Student: Which surface does the binder cover? The target is a spore coat protein from Eubacteriales, possibly just one domain, and the binder is a nanobody, numbered sequentially along its chain.

Target sequence: MQQMQQNNQPIQQGQAMLTSKNLTILEDMLNYESLNYKKLDMYAQNCNDPQLKDICNKAAQLHKQHFNMLFNYLNSHNKPAQQQ

Starting binder: QVKLQQSGGGLVQPGGSLRLSCAASESISGYYIMGWYRQAPGNQRELVATITSSGGTDYADSVKGRFTISRDNAKNTVYLQMNNLEPGDTAVYYCNLEVFRPSGSVDDYWGQGTQVTVSS

Predicted starting complex, target first:
Amino acid sequence: MQQMQQNNQPIQQGQAMLTSKNLTILEDMLNYESLNYKKLDMYAQNCNDPQLKDICNKAAQLHKQHFNMLFNYLNSHNKPAQQQ
Amino acid sequence: QVKLQQSGGGLVQPGGSLRLSCAASESISGYYIMGWYRQAPGNQRELVATITSSGGTDYADSVKGRFTISRDNAKNTVYLQMNNLEPGDTAVYYCNLEVFRPSGSVDDYWGQGTQVTVSS
């Protein structure tokens, strides 16, 4: 019997490592971060107060960073990114 | 290059309905958020409704219960069903697609805009 599931397996890491519950949580978090990035970017564009505009821009970048962390986690536990 | 082709829109009476469509020129690989902004003359652009690649939706409070965003993945198309339209919904509606690339960048695409006018 091959030990392909344990050692030296060329299979992408993370595939089938997520339970359906954990995947649902991760998708909710990705939706939250991407949406808040989009909203804060819009608020910054619409805001006339320079200090508040700066706060919105910085908050948007934090959501983008959090999104990237979660997205990298998903990719390491799932198939490679889709092609067009 | 991804191009967004919008359709729908027009003139409708208060209480009426319209359906906007936004078709991407190709399937989108990766995570994305797609939806509509609107802008009336003299006003700032407003985020109206969004749908993500995982199916999460969000709506502006002003349109909740009246507007529904949906997606047909086979056609690379997102729809905005607008019911119970009010004069305050009059605006140019812009389709937007944001794609989160593995590089960490976000690519941003806009449709050409379509006019919705609610008038008796």

Tutor: It covers a helical face bearing the target's hydrophobic Leu30, Phe67 and Phe71, polar Asn31 and Ser34, and charged Lys38 and Lys39. All structures and binding effects here are computational predictions, not experimental measurements. Each trial is compared with the working design, the best so far.

Student: The first trial is E98P + F100H + G104R, in CDR3. Glu98 forms a salt bridge with target Lys38, Phe100 rests on target Ser34, Tyr37 and Phe67, and Gly104 grazes the surface. Does binding weaken or strengthen?

Tutor: It is predicted to weaken greatly, and no reliable pose emerges. Proline may distort the loop, and histidine offers less hydrophobic surface, but their effects can't be separated.

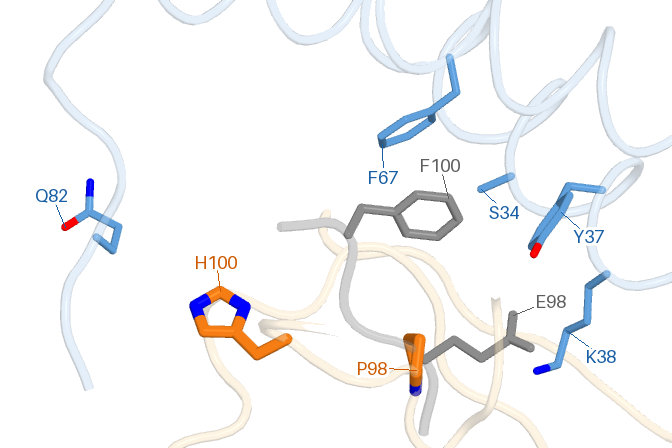
F100H and E98P overlaid on the earlier pose near target Tyr37, Lys38 and Phe67, with old side chains gray, new ones orange and target residues blue. These views use one predicted model apiece and draw its polar contacts as dashes; the description keeps to bonds found in a majority of the models.

Student: Gly56 in CDR2 brushes target Asn31, and Arg101 has no steady partner. Does G56R + R101E make the binder less effective?

Tutor: No, it is predicted to be about equally effective. Arg56 pairs with target Asp28 and lies against Asn31, while Glu101 skims target Phe71. An exposed salt bridge may add little, since water already satisfies both charges.

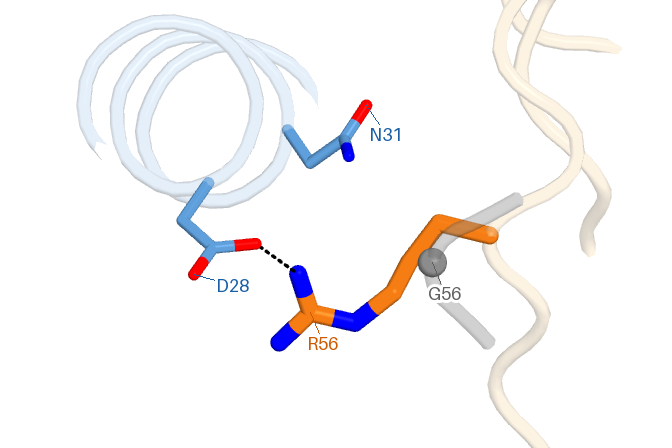
G56R beside target Asp28 and Asn31.

Student: Tyr31 in CDR1 covers target Leu30, Phe67 and Phe71 and hydrogen-bonds to Asn31. Ile33 touches target Leu35 and Lys38, and Asp58 meets target Leu35 and pairs with Lys39. Before I order Y31N + I33Y + D58W, does it hurt?

Tutor: Yes, predicted binding suffers badly, and the placement is uncertain. Asparagine probably can't cover the hydrophobic patch, while the two new rings may crowd the helix.

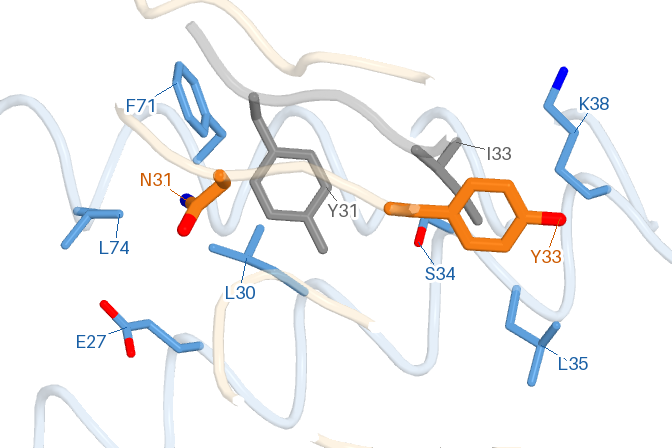
Y31N and I33Y near target Leu30, Leu35, Lys38 and Phe71.

Student: Thr52, like Tyr31, hydrogen-bonds to target Asn31. True or false: Y31R + T52S makes a weaker binder.

Tutor: True, it is predicted to be far weaker, without a trustworthy pose. Arginine would bring charge to a hydrophobic patch, a plausible cost, though threonine's methyl group goes too.

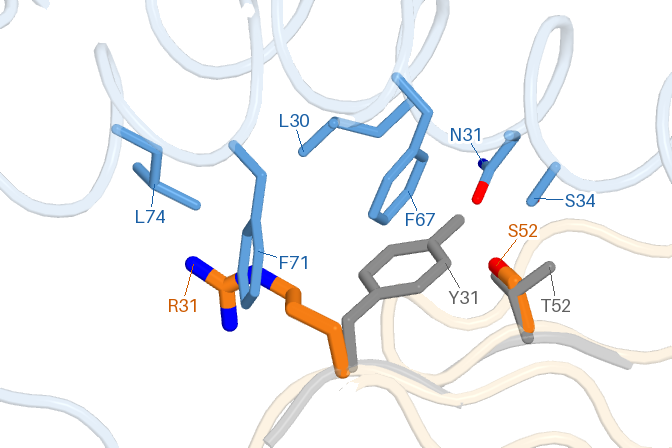
Y31R and T52S overlaid on the earlier pose near target Leu30, Asn31 and Phe67.

Student: Y31F + E98I + S103D removes Tyr31's hydroxyl and Glu98's bridge to target Lys38; Ser103 has no lasting contact. Which way does binding move?

Tutor: In the prediction, it stays about level. Phe31 keeps the hydrophobic contacts, Ile98 leans on target Lys38, and Asp103 stays free. The binder's Asp108 now pairs with that lysine, perhaps compensating for the lost bridge.

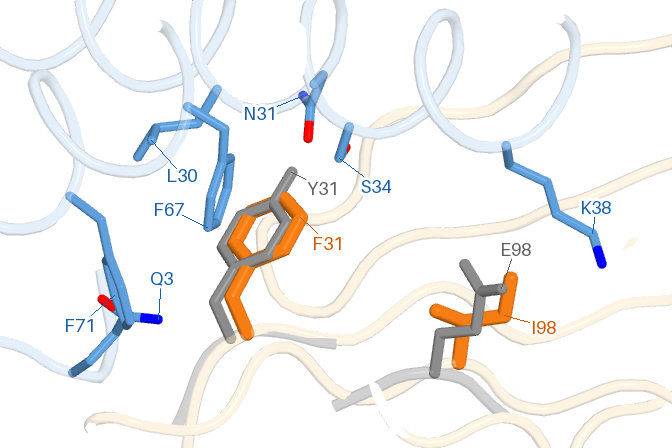
Y31F and E98I near target Leu30, Lys38, Phe67 and Phe71.

Student: Ser29 has no steady partner, Gly56 brushes target Asn31, and Val106 sits against target Tyr37 and Lys64. Is S29L + G56K + V106Y likely to gain or lose affinity?

Tutor: It is expected to lose affinity, and its pose is unsettled. Tyrosine may be too bulky for valine's place, but that is a guess.

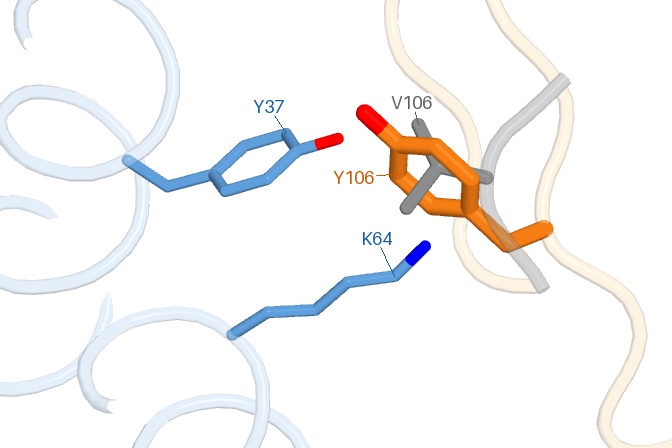
V106Y beside target Tyr37 and Lys64.

Student: Y31F + G56R again changes the ring on the target's hydrophobic patch and the glycine near its Asn31. Does the association weaken or strengthen?

Tutor: It strengthens in the prediction, and this becomes the working design. Phe31 contacts target Leu30, Asn31, Ser34, Phe67 and Phe71, while Arg56 bridges to target Asp28. The tyrosine's hydrogen bonds seem dispensable. Both substitutions appeared in neutral trials, so either they help together or their earlier companions masked a benefit.

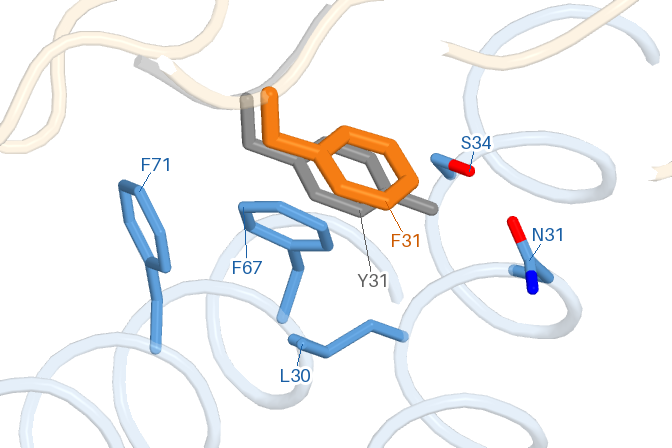
Y31F among target Leu30, Asn31, Ser34, Phe67 and Phe71.

Student: Phe31 now covers that patch, Ser54 hydrogen-bonds to target Asn31, and Ser105 grazes target Lys64. Is F31L + S54A + S105T less effective?

Tutor: Yes, much less by prediction, with no dependable pose. Leucine is hydrophobic but may not replace a broad, flat ring. Alanine also gives up a hydrogen bond.

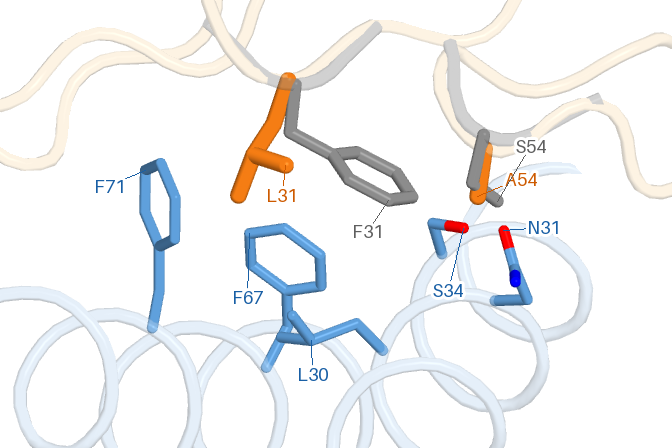
F31L and S54A overlaid on the earlier pose near target Asn31, Phe67 and Phe71.

Student: F31Q + R56Y + D58F replaces that ring and the salt bridges to target Asp28 and Lys39. If I order it, does binding suffer?

Tutor: Yes, modelled binding drops sharply, and the binder can't be placed reliably. Polar glutamine probably suits the patch poorly, though the lost bridges could contribute.

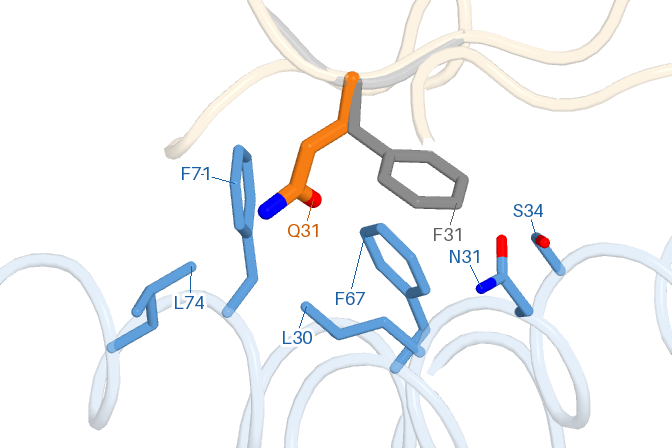
F31Q overlaid on the earlier pose near target Leu30, Phe67 and Phe71.

Student: Ile33 touches target Lys38, and Asn96 hydrogen-bonds to it. True or false: I33L + N96R weakens binding.

Tutor: True, the predicted loss is large, and the pose is doubtful. Arginine would put a positive charge beside the lysine, probably repelling it. Leucine's different branching may matter too.

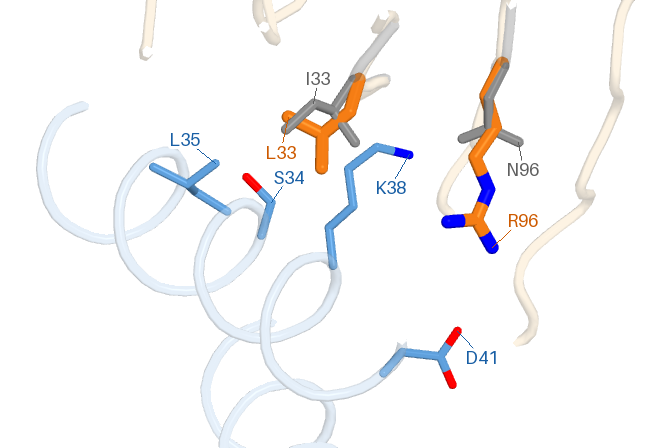
I33L and N96R overlaid on the earlier pose near target Leu35, Lys38 and Asp41.

Student: F31R + N96S changes the ring on the patch and that same partner of target Lys38. In which direction does it push binding?

Tutor: Steeply downward in the model, with no convincing pose. Arginine again seems ill suited to the patch, and serine may be too short to reach the lysine.

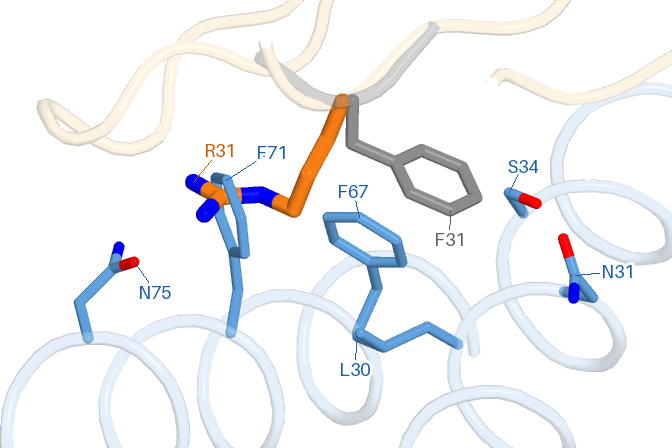
F31R overlaid on the earlier pose near target Leu30, Phe67 and Phe71.

Student: Assess F31M + R56H + S105E, which replaces the ring, the bridge to target Asp28 and the serine near target Lys64. Does it gain or lose affinity?

Tutor: It is expected to lose a great deal, and its placement is unresolved. Flexible methionine may not substitute for a rigid ring, although it isn't tested alone.

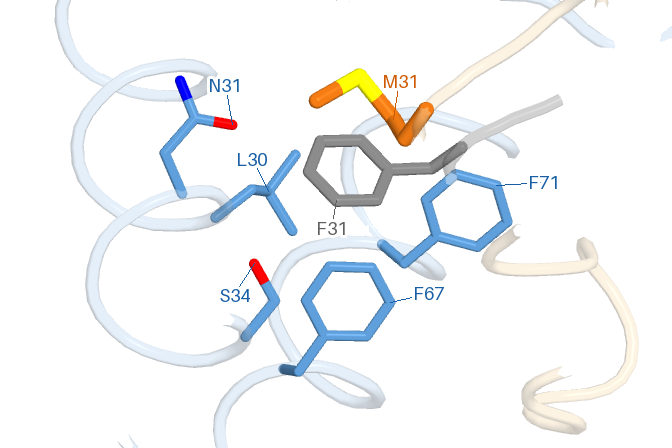
F31M near target Leu30, Phe67 and Phe71.

Student: Glu98 pairs with target Lys38 but also lies near the like-charged target Asp41. Arg101 and Pro102 graze target Phe71. Does E98S + R101E + P102V weaken or strengthen binding?

Tutor: It is predicted to strengthen it, and all three join the working design. Ser98 hydrogen-bonds to target Lys38, the binder's Asp108 takes over the salt bridge, and Ile33 shifts to target Ser34. Glu101 and Val102 touch only lightly. Relieving repulsion from Asp41 may help, but isoleucine also removed that charge without a net gain, so the credit stays with the set.

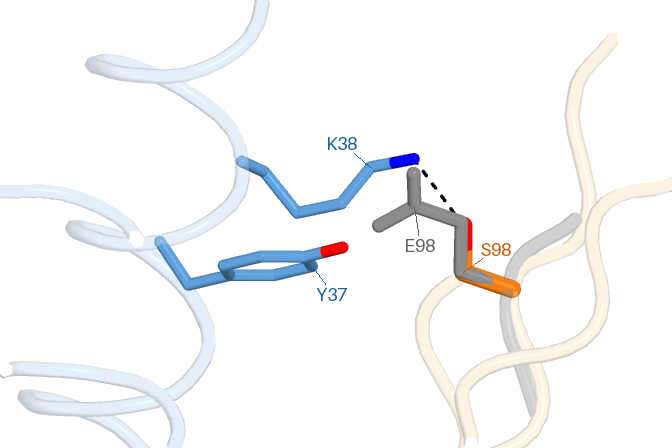
E98S beside target Tyr37 and Lys38.

Student: Phe31 covers the patch, and Phe100 rests on target Ser34, Tyr37 and Phe67. Does F31G + F100Y leave the binder less effective?

Tutor: Yes, far less in the prediction, and no pose is credible. Glycine would leave the patch uncovered, which may obscure any effect of the added hydroxyl.

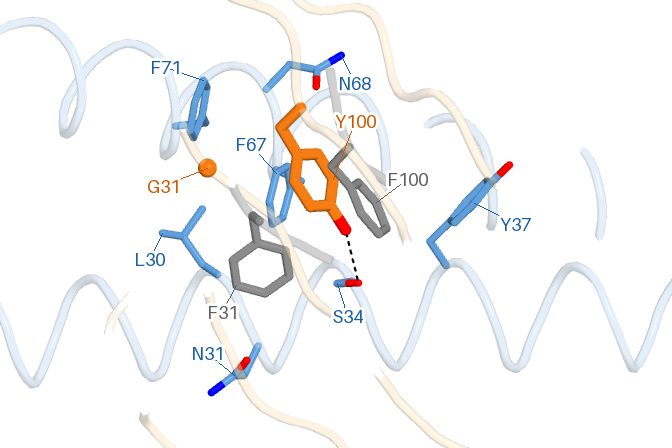
F31G and F100Y near target Leu30, Tyr37, Phe67 and Phe71.

Student: Next to Phe31 on the patch, Ile33 touches target Ser34, while Gly104 skims target Lys64 and Asn68. Before I order F31Y + I33Q + G104D, does it hurt?

Tutor: Yes, predicted binding suffers greatly. Yet Tyr31 hydrogen-bonds to target Asn31 and Ser34, Gln33 also bonds to Ser34, and Asp104 makes only glancing contact. The contacts don't explain the loss. One possibility is that the new bonds fail to repay the cost of stripping water from polar groups.

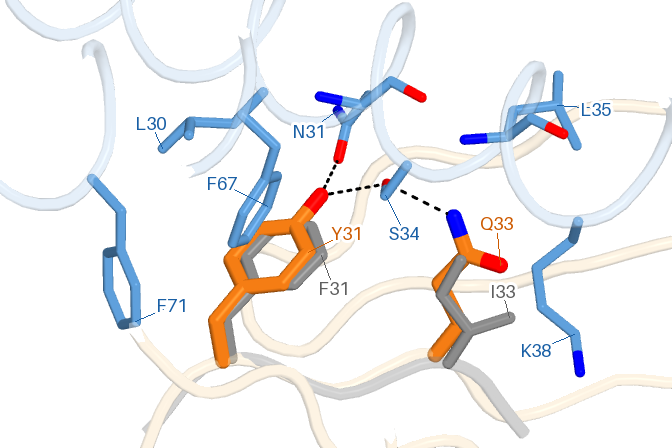
F31Y and I33Q near target Asn31, Ser34, Leu35 and Phe67.

Student: Ser54 hydrogen-bonds to target Asn31, Arg56 bridges to target Asp28, and Ser105 grazes target Lys64. True or false: S54L + R56F + S105D makes a weaker binder.

Tutor: False, it is predicted to be stronger and becomes the working design. Leu54 lies against target Glu27 and Asn31, Phe56 covers Asn31, and Asp105 has no steady partner. The backbones of Glu101 and Val102 gain hydrogen bonds to target Asn68. Added packing and those bonds may outweigh the lost polar contacts, though no substitution is isolated.

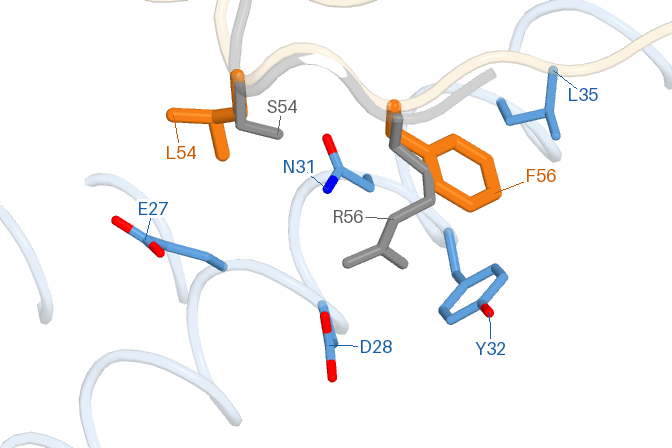
S54L and R56F near target Glu27, Asp28 and Asn31.

Student: Phe56 covers target Asn31, Ser98 bonds to target Lys38, and Gly104 skims target Lys64 and Asn68. Where does F56W + S98K + G104R push binding?

Tutor: Far downward by prediction, with the pose left uncertain. Two new positive charges near target lysines are plausible causes, and tryptophan's bulk may add to them.

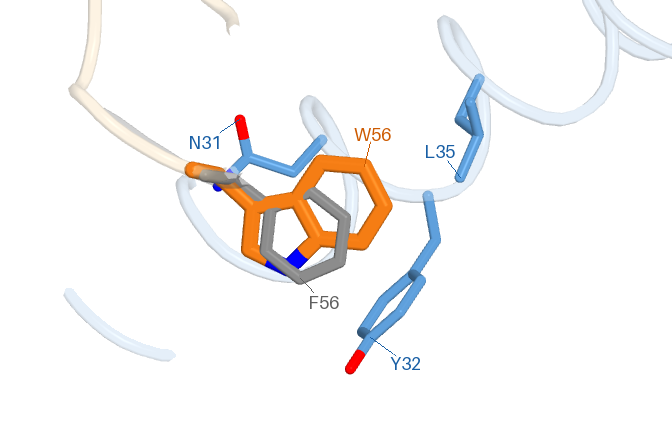
F56W overlaid on the earlier pose near target Asn31, Tyr32 and Leu35.

Student: Glu101's backbone bonds to target Asn68, and Val106 sits against target Tyr37 and Lys64. Is E101I + V106W likely to gain or lose affinity?

Tutor: It is expected to lose affinity. Trp106 additionally reaches target Phe67, but Ile101 has no steady contact. Phe100 moves from target Ser34 and Tyr37 toward Asn68 and Phe71, and Phe31 loses target Phe71. The large ring may be displacing its neighbours.

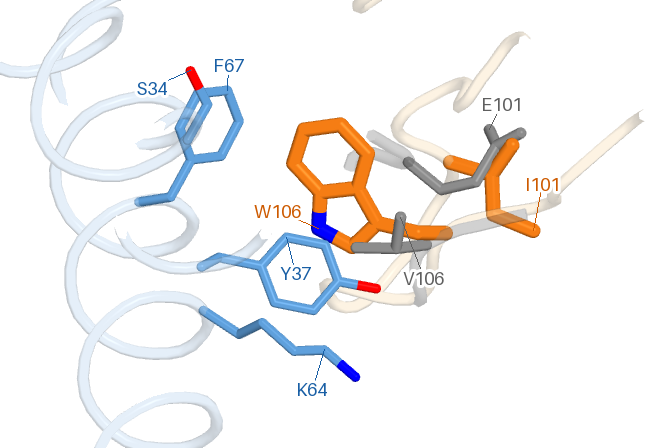
V106W and E101I near target Ser34, Tyr37, Lys64 and Phe67.

Student: Which design comes out best overall?

Tutor: The one carrying Y31F + S54L + G56F + E98S + R101E + P102V + S105D. Its predicted binding is far better than the start's, and its interface is modelled with confidence.

Final binder: QVKLQQSGGGLVQPGGSLRLSCAASESISGFYIMGWYRQAPGNQRELVATITSLGFTDYADSVKGRFTISRDNAKNTVYLQMNNLEPGDTAVYYCNLSVFEVSGDVDDYWGQGTQVTVSS

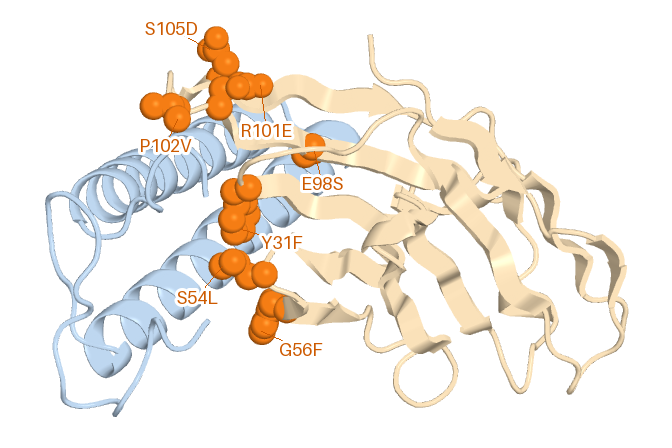
The whole final complex, with the target pale blue, the binder pale orange and side chains that differ from the start as orange spheres.

Student: So what does this target want from a binder?

Tutor: The predictions favor an aromatic ring at binder position 31, over target Leu30, Phe67 and Phe71, with Phe100 alongside on target Tyr37 and Phe67. Around target Asn31, they favor hydrophobic Leu54 and Phe56 with a hydrogen bond from Thr52. Target Lys38 suits small polar partners, Asn96 and Ser98, plus the negative charge of Asp108.

The best design also keeps Ile33 against target Ser34, Asp58 paired with target Lys39, and CDR3 backbone bonds to target Asn68. Its framework contributes through Tyr37 and Leu47 on target Met42, and Gln44 and Arg45 on target Asn46, though those positions go untested.

Because substitutions come in groups, the cautions are inferences. The predictions disfavor nonaromatic residues at binder position 31, positive charges near target Lys38 and Lys64, and large rings in place of the binder's Val106.